The target is a HicB family antitoxin from a toxin-antitoxin system of the Pseudomonadaceae.

Target sequence: MSRRALASVASDQEVAVPYQVSLSPEVAEAVRTSIDHSKQSWPEWVDLAISRLMRESKEERENLLADPKPGSRSGKQTLSFRIYPSTLQQIRQLAKENRSNMHTVLSHAFFMHALSTDLSA

Starting minibinder: SRMASYYRFMQRLMSENPGKNIHPLEILIKVWRNEKADYYEYQKEREAAGLVSPEEKKEQKKIDKDIKKADKAAEKAEKAIEKAKAAQ

Folding the sequences together gives this model.
Amino acid sequence: MSRRALASVASDQEVAVPYQVSLSPEVAEAVRTSIDHSKQSWPEWVDLAISRLMRESKEERENLLADPKPGSRSGKQTLSFRIYPSTLQQIRQLAKENRSNMHTVLSHAFFMHALSTDLSA
Amino acid sequence: SRMASYYRFMQRLMSENPGKNIHPLEILIKVWRNEKADYYEYQKEREAAGLVSPEEKKEQKKIDKDIKKADKAAEKAEKAIEKAKAAQ
């Protein structure tokens, strides 16, 4: 349903780039489990996670993203993955629109998508 | 606030597939409790530094109400998880 799905039918695909996010060990494990079970590539999984966040109401996105507290001192795991540049631009736009930051957008999108797709399994 | 989002997410997971949501609910409750602890630690630091305005105190009251709702939802989720595990 996204333009990404239309592009994947064509022979030319957007070239994914490396990126990182820091997540709690519990969330990082849930993310890895979700992508393993989904049989999707990282850029596809991440795009779906951002799409899920975009389907939430404006009020819900504001609630999720409007509270950029400073980083916790709890142990966090760095999760390295690849992401489409167009998805990355959507994350930049979401961060700007909600006076948030790209890390917060990514971490909450991953959290919600991982737990919601675990539900689907 | 983000605390309200935790409350709604817990309710969503409990209502959609309660017997199938044991694992995601356990993760959500743990993340919620860490988030709550981080919030109160942060507020304590700001109060000690004299950085809390009257407008921030009003917002804190709204967030405290959301925390109460999320705590009640977490308690219900724990009971549902216990019941589901006992039936395994």
């Amino acid at each position: 349903m996204s333009r990404r799905a239309l592009a994947s039918v064509a022979s030319d695909q957007e070239v994914a780039v490396p990126y990182q996010v820091s997540l709690s060990p519990e969330v990082a494990e849930a993310v890895r489990t979700s992508i393993d079970h989904s049989k999707q590539s990282w850029p596809e999984w991440v795009d779906l996670a951002i799409s899920r966040l975009m389907r939430e109401s404006k009020e819900e996105r504001e609630n999720l993203l409007a509270d950029p507290k400073p980083g916790s001192r709890s142990g966090k795991q760095t999760l390295s993955f690849r992401i489409y540049p167009s998805t990355l631009q959507q994350i930049r736009q979401l961060a700007k629109e909600n006076r948030s930051n790209m890390h917060t957008v990514l971490s909450h999108a991953f959290f919600m998508h991982a737990l919601s797709t675990d539900l689907s399994a | 606030s983000r605390m309200a989002s935790y409350y709604r997410f817990m309710q969503r997971l409990m209502s959609e597939n309660p017997g199938k949501n044991i694992h995601p609910l356990e993760i959500l409750i743990k993340v919620w409790r860490n988030e709550k602890a981080d919030y109160y630690e942060y507020q304590k630091e700001r109060e000690a530094a004299g950085l809390v305005s009257p407008e921030e105190k009003k917002e804190q009251k709204k967030i405290d109400k959301d925390i109460k709702k999320a705590d009640k939802a977490a308690e219900k989720a724990e009971k549902a998880i216990e019941k589901a595990k006992a039936a395994q």

All structures here are computed, and every effect reflects how a prediction model rates the interface, not a measurement.

Problem: With the starting design as the template, what follows from the substitutions R2W, R12A and E16Y in helix 1, together with D38K in helix 2?

Solution: The mutant is a much poorer predicted binder, with no reliable placement on the target. In the template, Arg2 hydrogen-bonds to the target's His108 and Arg12 forms a salt bridge with its Glu56, while the binder's Glu16 and Asp38 only graze the surface. Losing the arginines is a plausible cause, though neither is tested alone.

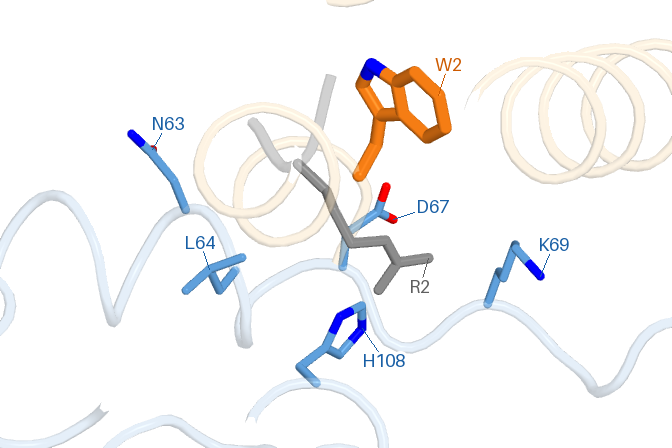
R2W, overlaid on the template's pose near the target's Asn63, Leu64 and His108, with the old side chain gray, the new one orange and target residues blue. Throughout, dashed lines are the polar contacts of just the one model drawn; the discussion ignores those that don't recur across predictions.

Problem: How does helix 2 respond to P24V and K30R?

Solution: A far poorer predicted binder results. Val24 keeps the proline's contact with the target's Leu115 but not with Asp118, which also loses its hydrogen bond to the binder's His23. Arg30 still touches the target's Glu26, yet lacks the salt bridge that lysine makes. Keeping a charge does not guarantee keeping an ion pair.

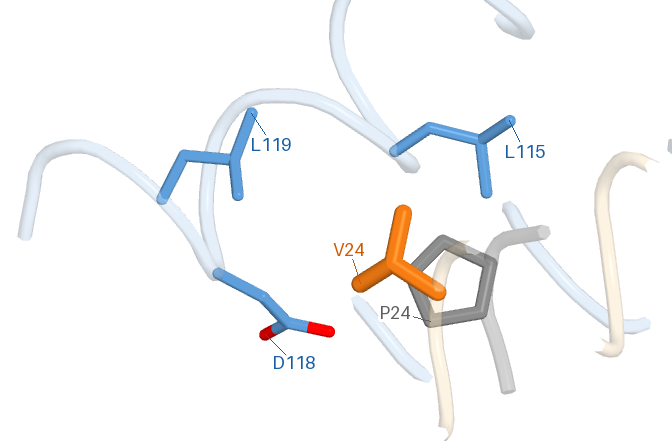
P24V beside the target's Leu115, Asp118 and Leu119.

Problem: Suppose helix 1 takes S5A and F9L, and helix 2 takes V31M and D38L. What happens?

Solution: This mutant is a much poorer predicted binder. The binder's Phe9 lies against the target's Phe111, Met112 and Leu115, and the smaller leucine lets go of Phe111. Ala5 cannot make serine's hydrogen bond to the target's Glu60. Met31 newly reaches the target's Val27 and Leu38 stays marginal, but the binder's Tyr42 leaves the target's Pro70. The blame cannot be assigned to one substitution.

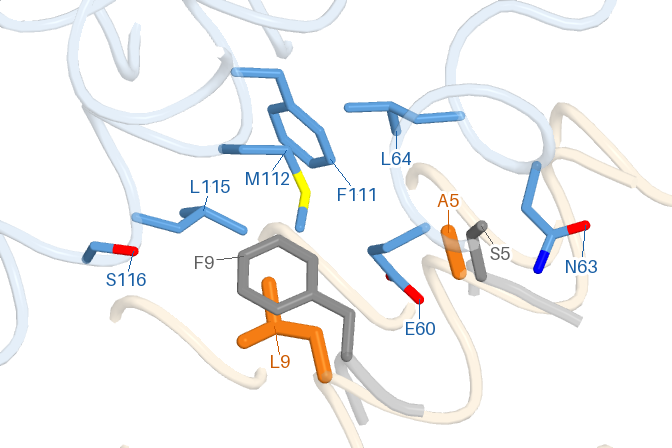
F9L and S5A with the target's Glu60, Leu64, Phe111, Met112 and Leu115.

Problem: What if S5A is paired with K20E in helix 2?

Solution: The pair gives a better predicted binder and becomes the template. Ala5 gives up the bond to the target's Glu60 but nestles against Asn63 as well as Leu64, and the binder's Arg2 gains hydrogen bonds to the target backbone at Leu64 and Ala66. A small, helix-favoring residue may suit this close approach. Glu20 has no lasting contact, although it could contribute through overall charge.

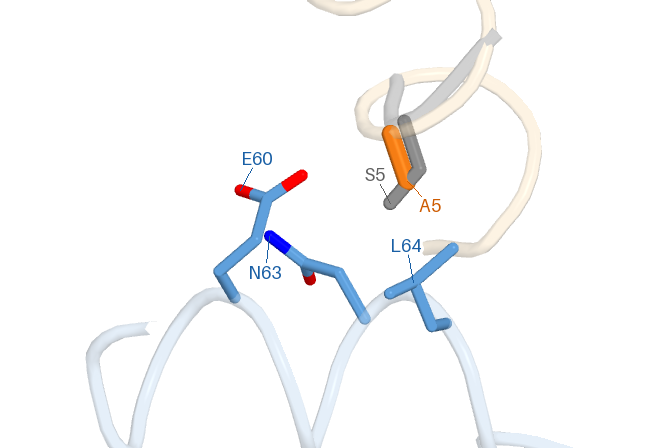
S5A next to the target's Glu60, Asn63 and Leu64.

Problem: What do R2Y and R12Q do to helix 1 of this new template?

Solution: They make it a far poorer predicted binder. Tyr2 rests against the target's Leu64 and His108 but loses arginine's hydrogen bonds to His108 and to the backbone of Leu64 and Ala66. Gln12 loses the salt bridge to the target's Glu56. An aromatic ring can cover surface, but it lacks the multiple hydrogen-bond donors of a guanidinium group.

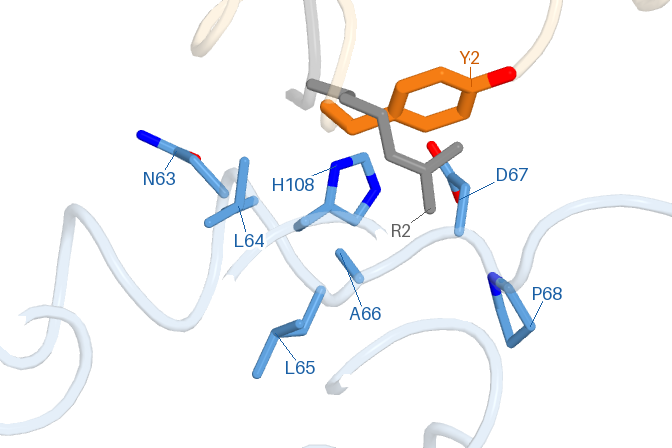
R2Y among the target's Asn63, Leu64, Ala66 and His108.

Problem: How does the combination of R2N, Y6W, R12Q and H23N compare?

Solution: It is also a much poorer predicted binder. Asn2 still bonds to the backbone of the target's Leu64 but no longer reaches His108, probably being too short. Trp6 touches the target's Phe111 as tyrosine does, while Gln12 and Asn23 lose hold of the target's Glu56 and Leu119, respectively. A new salt bridge from the binder's Glu35 to the target's Lys69 does not compensate.

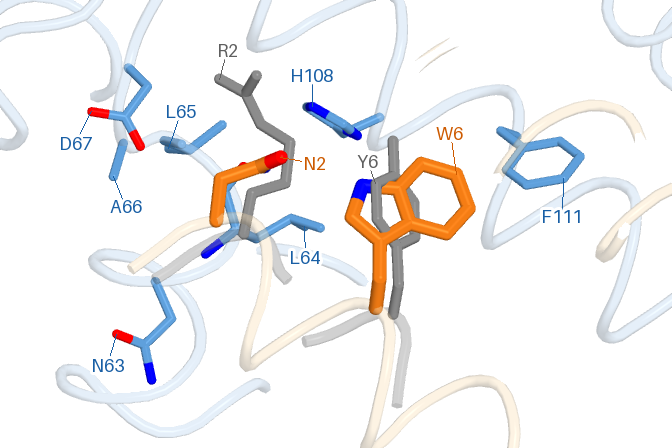
R2N and Y6W with the target's Leu64, Ala66, His108 and Phe111.

Problem: What comes of F9Y in helix 1 alongside K30F in helix 2?

Solution: The mutant is a far poorer predicted binder, and its pose shifts. Tyr9 hydrogen-bonds to the backbone of the target's Met112 and touches Arg52, but leaves Phe111 and Leu115. Phe30 stays beside the target's Glu26 with no charge to pair with it. Either change could drive the loss.

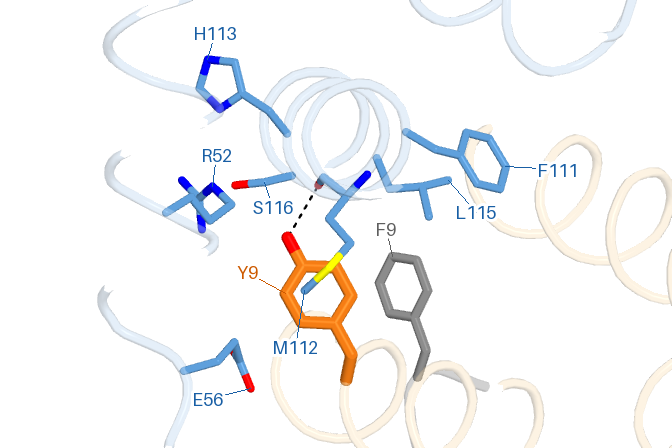
F9Y near the target's Arg52, Phe111, Met112 and Leu115.

Problem: Both F9L and the helix 2 substitution E35D keep the chemical class of the residue. How do they fare?

Solution: Together they yield a much poorer predicted binder that the model cannot dock with confidence. The template's Glu35 has no stable target contact, so suspicion falls on replacing its Phe9, though aspartate could also weaken the helix.

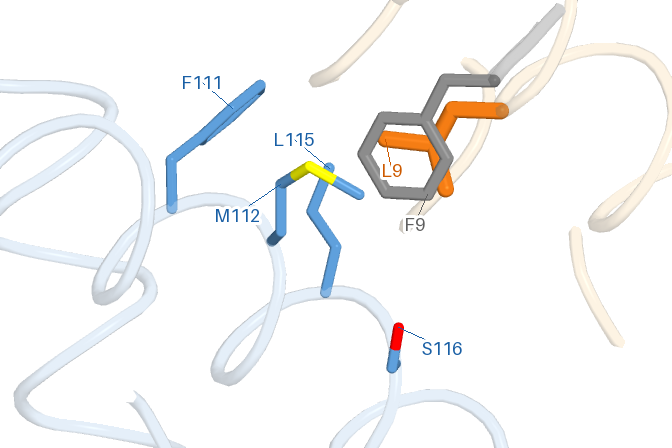
F9L by the target's Phe111, Met112 and Leu115.

Problem: And what of the larger ring in F9W, combined with E41P in helix 2?

Solution: This too is a far poorer predicted binder. Trp9 keeps phenylalanine's partners and adds the target's Leu64, but the binder's Tyr6 parts from the target's Phe111. Pro41 loses a glancing contact with the target's Ser72. Since proline tends to break helices, the result need not be tryptophan's doing.

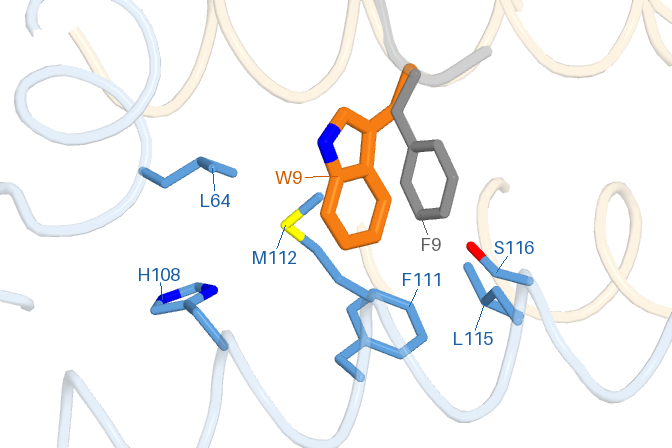
F9W with the target's Leu64, Phe111, Met112 and Leu115.

Problem: What happens when F9Y is joined by L28Y in helix 2?

Solution: The result is a much poorer predicted binder whose position on the target is uncertain. The template's Phe9 and Leu28 both lean on the target's Phe111, so added bulk and hydroxyl groups may crowd a shared hydrophobic site.

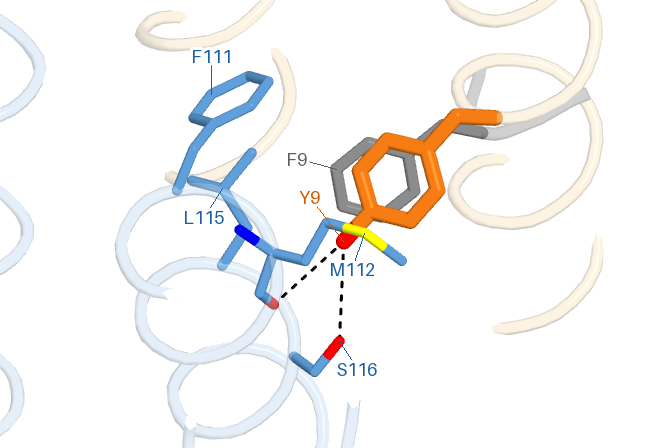
F9Y beside the target's Phe111, Met112 and Leu115.

Problem: How does the template respond to the small polar residues of F9N and H23S?

Solution: The mutant is a comparable predicted binder, and the template stays. Asn9 leaves the hydrophobic patch and hydrogen-bonds to the target's Glu60, while Ser23 retains the contact with its Leu119. The binder's Tyr6 now reaches the target's Met112, and its Ile27 reaches the target's Phe111 and Ala30, which may make up for the missing ring. The binder's Arg12 also loses its salt bridge, so neither that pairing nor an aromatic at position 9 appears indispensable.

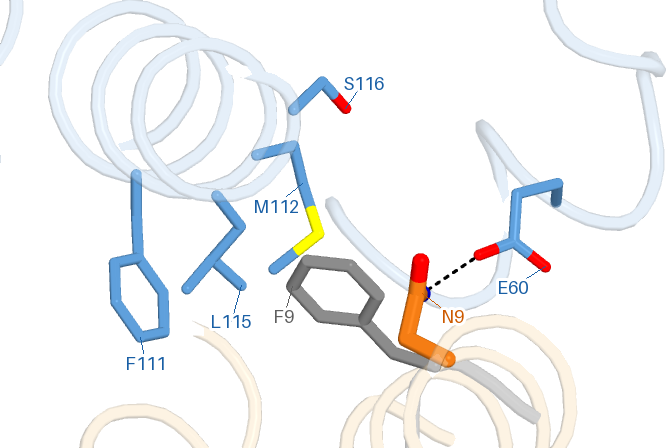
F9N with the target's Glu60, Phe111, Met112 and Leu115.

Problem: What is the effect of H23K and P24S, neighbors early in helix 2?

Solution: This mutant is a better predicted binder and takes over as the template. Lys23 lies against the target's Leu119, as histidine does. Ser24 keeps proline's contact with the target's Leu115 and adds a hydrogen bond to its backbone. That bond, which neither proline nor the earlier valine makes, is a plausible source of the gain, although the substitutions are not separated.

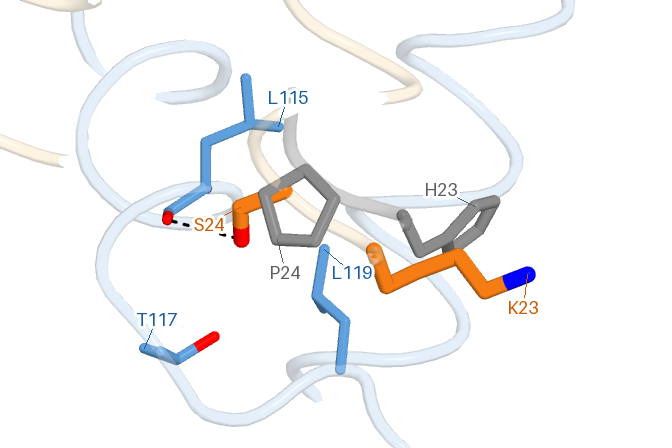
P24S and H23K against the target's Leu115, Thr117 and Leu119.

Problem: Where do R2K, M3L and A5G in helix 1, plus L28N in helix 2, leave the design?

Solution: They leave it a far poorer predicted binder, without a trustworthy docked structure. Lysine lacks the forked head of the binder's Arg2, glycine removes the methyl group facing the target's Asn63 and Leu64, and asparagine puts a polar group where leucine meets the target's Phe111. Any of these could matter, whereas the binder's Met3 has no regular contact to lose.

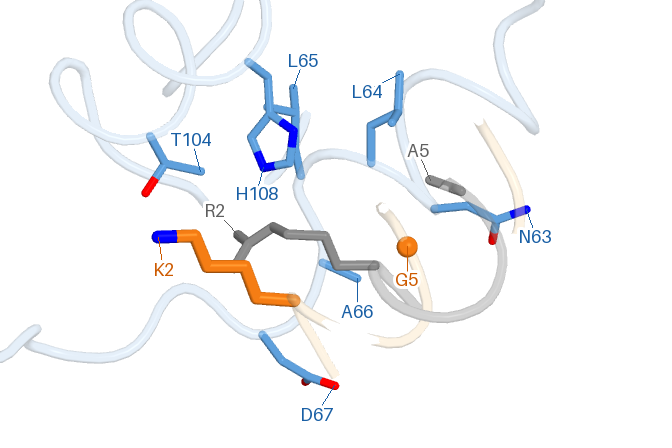
R2K and A5G near the target's Asn63, Leu64, Ala66 and His108.

Problem: What do the aromatic substitutions M3W and R8Y bring to helix 1?

Solution: The mutant is a poorer predicted binder. Trp3 finds no partner, and Tyr8 merely touches the target's Glu60, with which arginine forms a salt bridge. The binder's Arg2 also loses its bonds to the target backbone at Leu64 and Ala66. The acidic side chain may prefer a polar partner to a ring.

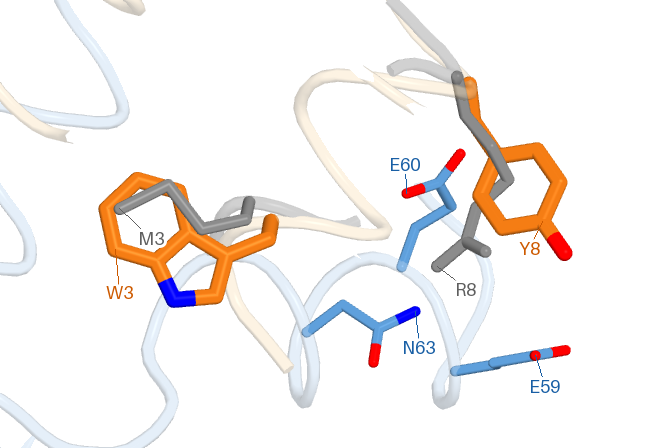
R8Y facing the target's Glu59, Glu60 and Asn63.

Problem: What if the same position takes R8N, with I22M in helix 2?

Solution: It is about as good a predicted binder as the template, which is kept. Asn8 replaces the salt bridge with a hydrogen bond to the target's Glu60, and Met22, like isoleucine, stays clear of the target. A neutral donor seems sufficient here.

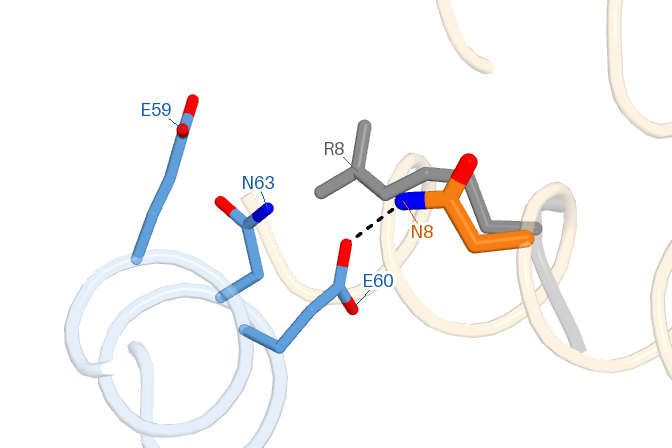
R8N beside the target's Glu59, Glu60 and Asn63.

Problem: How does R8N fare with N17G in the connecting loop, Y40L in helix 2 and E82A in helix 3?

Solution: A better predicted binder emerges, and all these substitutions enter the template. Asn8 again hydrogen-bonds to the target's Glu60, while the other changed positions have no persistent target contact before or after. The contacts do not explain the gain. Glycine may ease the turn and alanine may steady its helix, but that is conjecture.

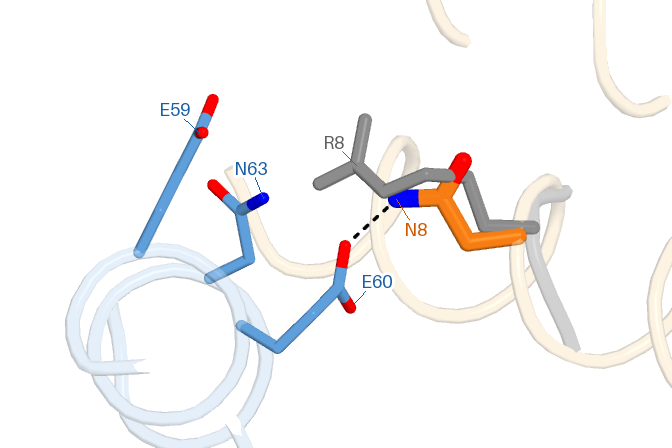
R8N with the target's Glu59, Glu60 and Asn63.

Problem: What results from shrinking one side chain with F9A and enlarging another with I27W in helix 2?

Solution: The mutant is a much poorer predicted binder, and no dependable pose is found. The template's Phe9 and Ile27 both touch the target's Leu115. Alanine offers neither the ring's surface nor asparagine's hydrogen bond, and tryptophan may be too bulky to fit or to compensate as isoleucine seems to.

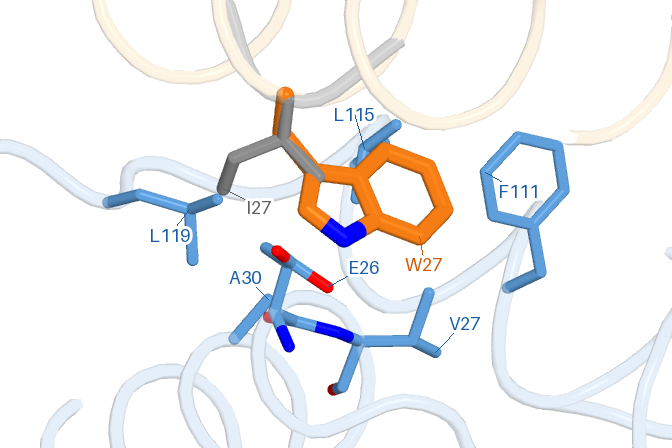
I27W, overlaid on the template's pose near the target's Glu26, Ala30, Phe111 and Leu115.

The best design carries S5A, R8N, N17G, K20E, H23K, P24S, Y40L and E82A. It is a far better predicted binder than the starting design, and its interface is modelled with confidence.

Final sequence: SRMAAYYNFMQRLMSEGPGENIKSLEILIKVWRNEKADYLEYQKEREAAGLVSPEEKKEQKKIDKDIKKADKAAEKAEKAIAKAKAAQ

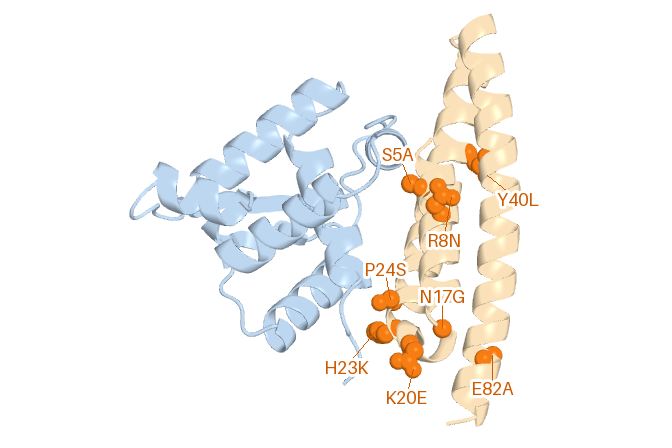
The final complex, with the target pale blue, the binder pale orange and side chains that differ from the start as orange spheres.

The predictions favor covering the target's hydrophobic patch of Phe111, Met112 and Leu115 with the binder's Tyr6, Phe9, Ile27, Leu28 and Val31. Around it, they favor arginine at binder position 2, bonding to the target backbone at Ala66 and Asp67 and lying against His108, and a small alanine at position 5 beside the target's Asn63 and Leu64. The target's Glu60 suits a hydrogen-bond donor at position 8, and the backbone of its Leu115 suits serine at position 24. The binder's Lys30 and Arg12 pair with the target's Glu26 and Glu56, while its Lys23 and Tyr42 rest on the target's Leu119 and Pro70.

The predictions argue against replacing the binder's Arg2 or Lys30, putting a ring at position 8, or enlarging positions 27 and 28. At position 9, only asparagine holds level with phenylalanine among the residues tried. Because every mutant combines substitutions, these preferences remain inferences about individual side chains.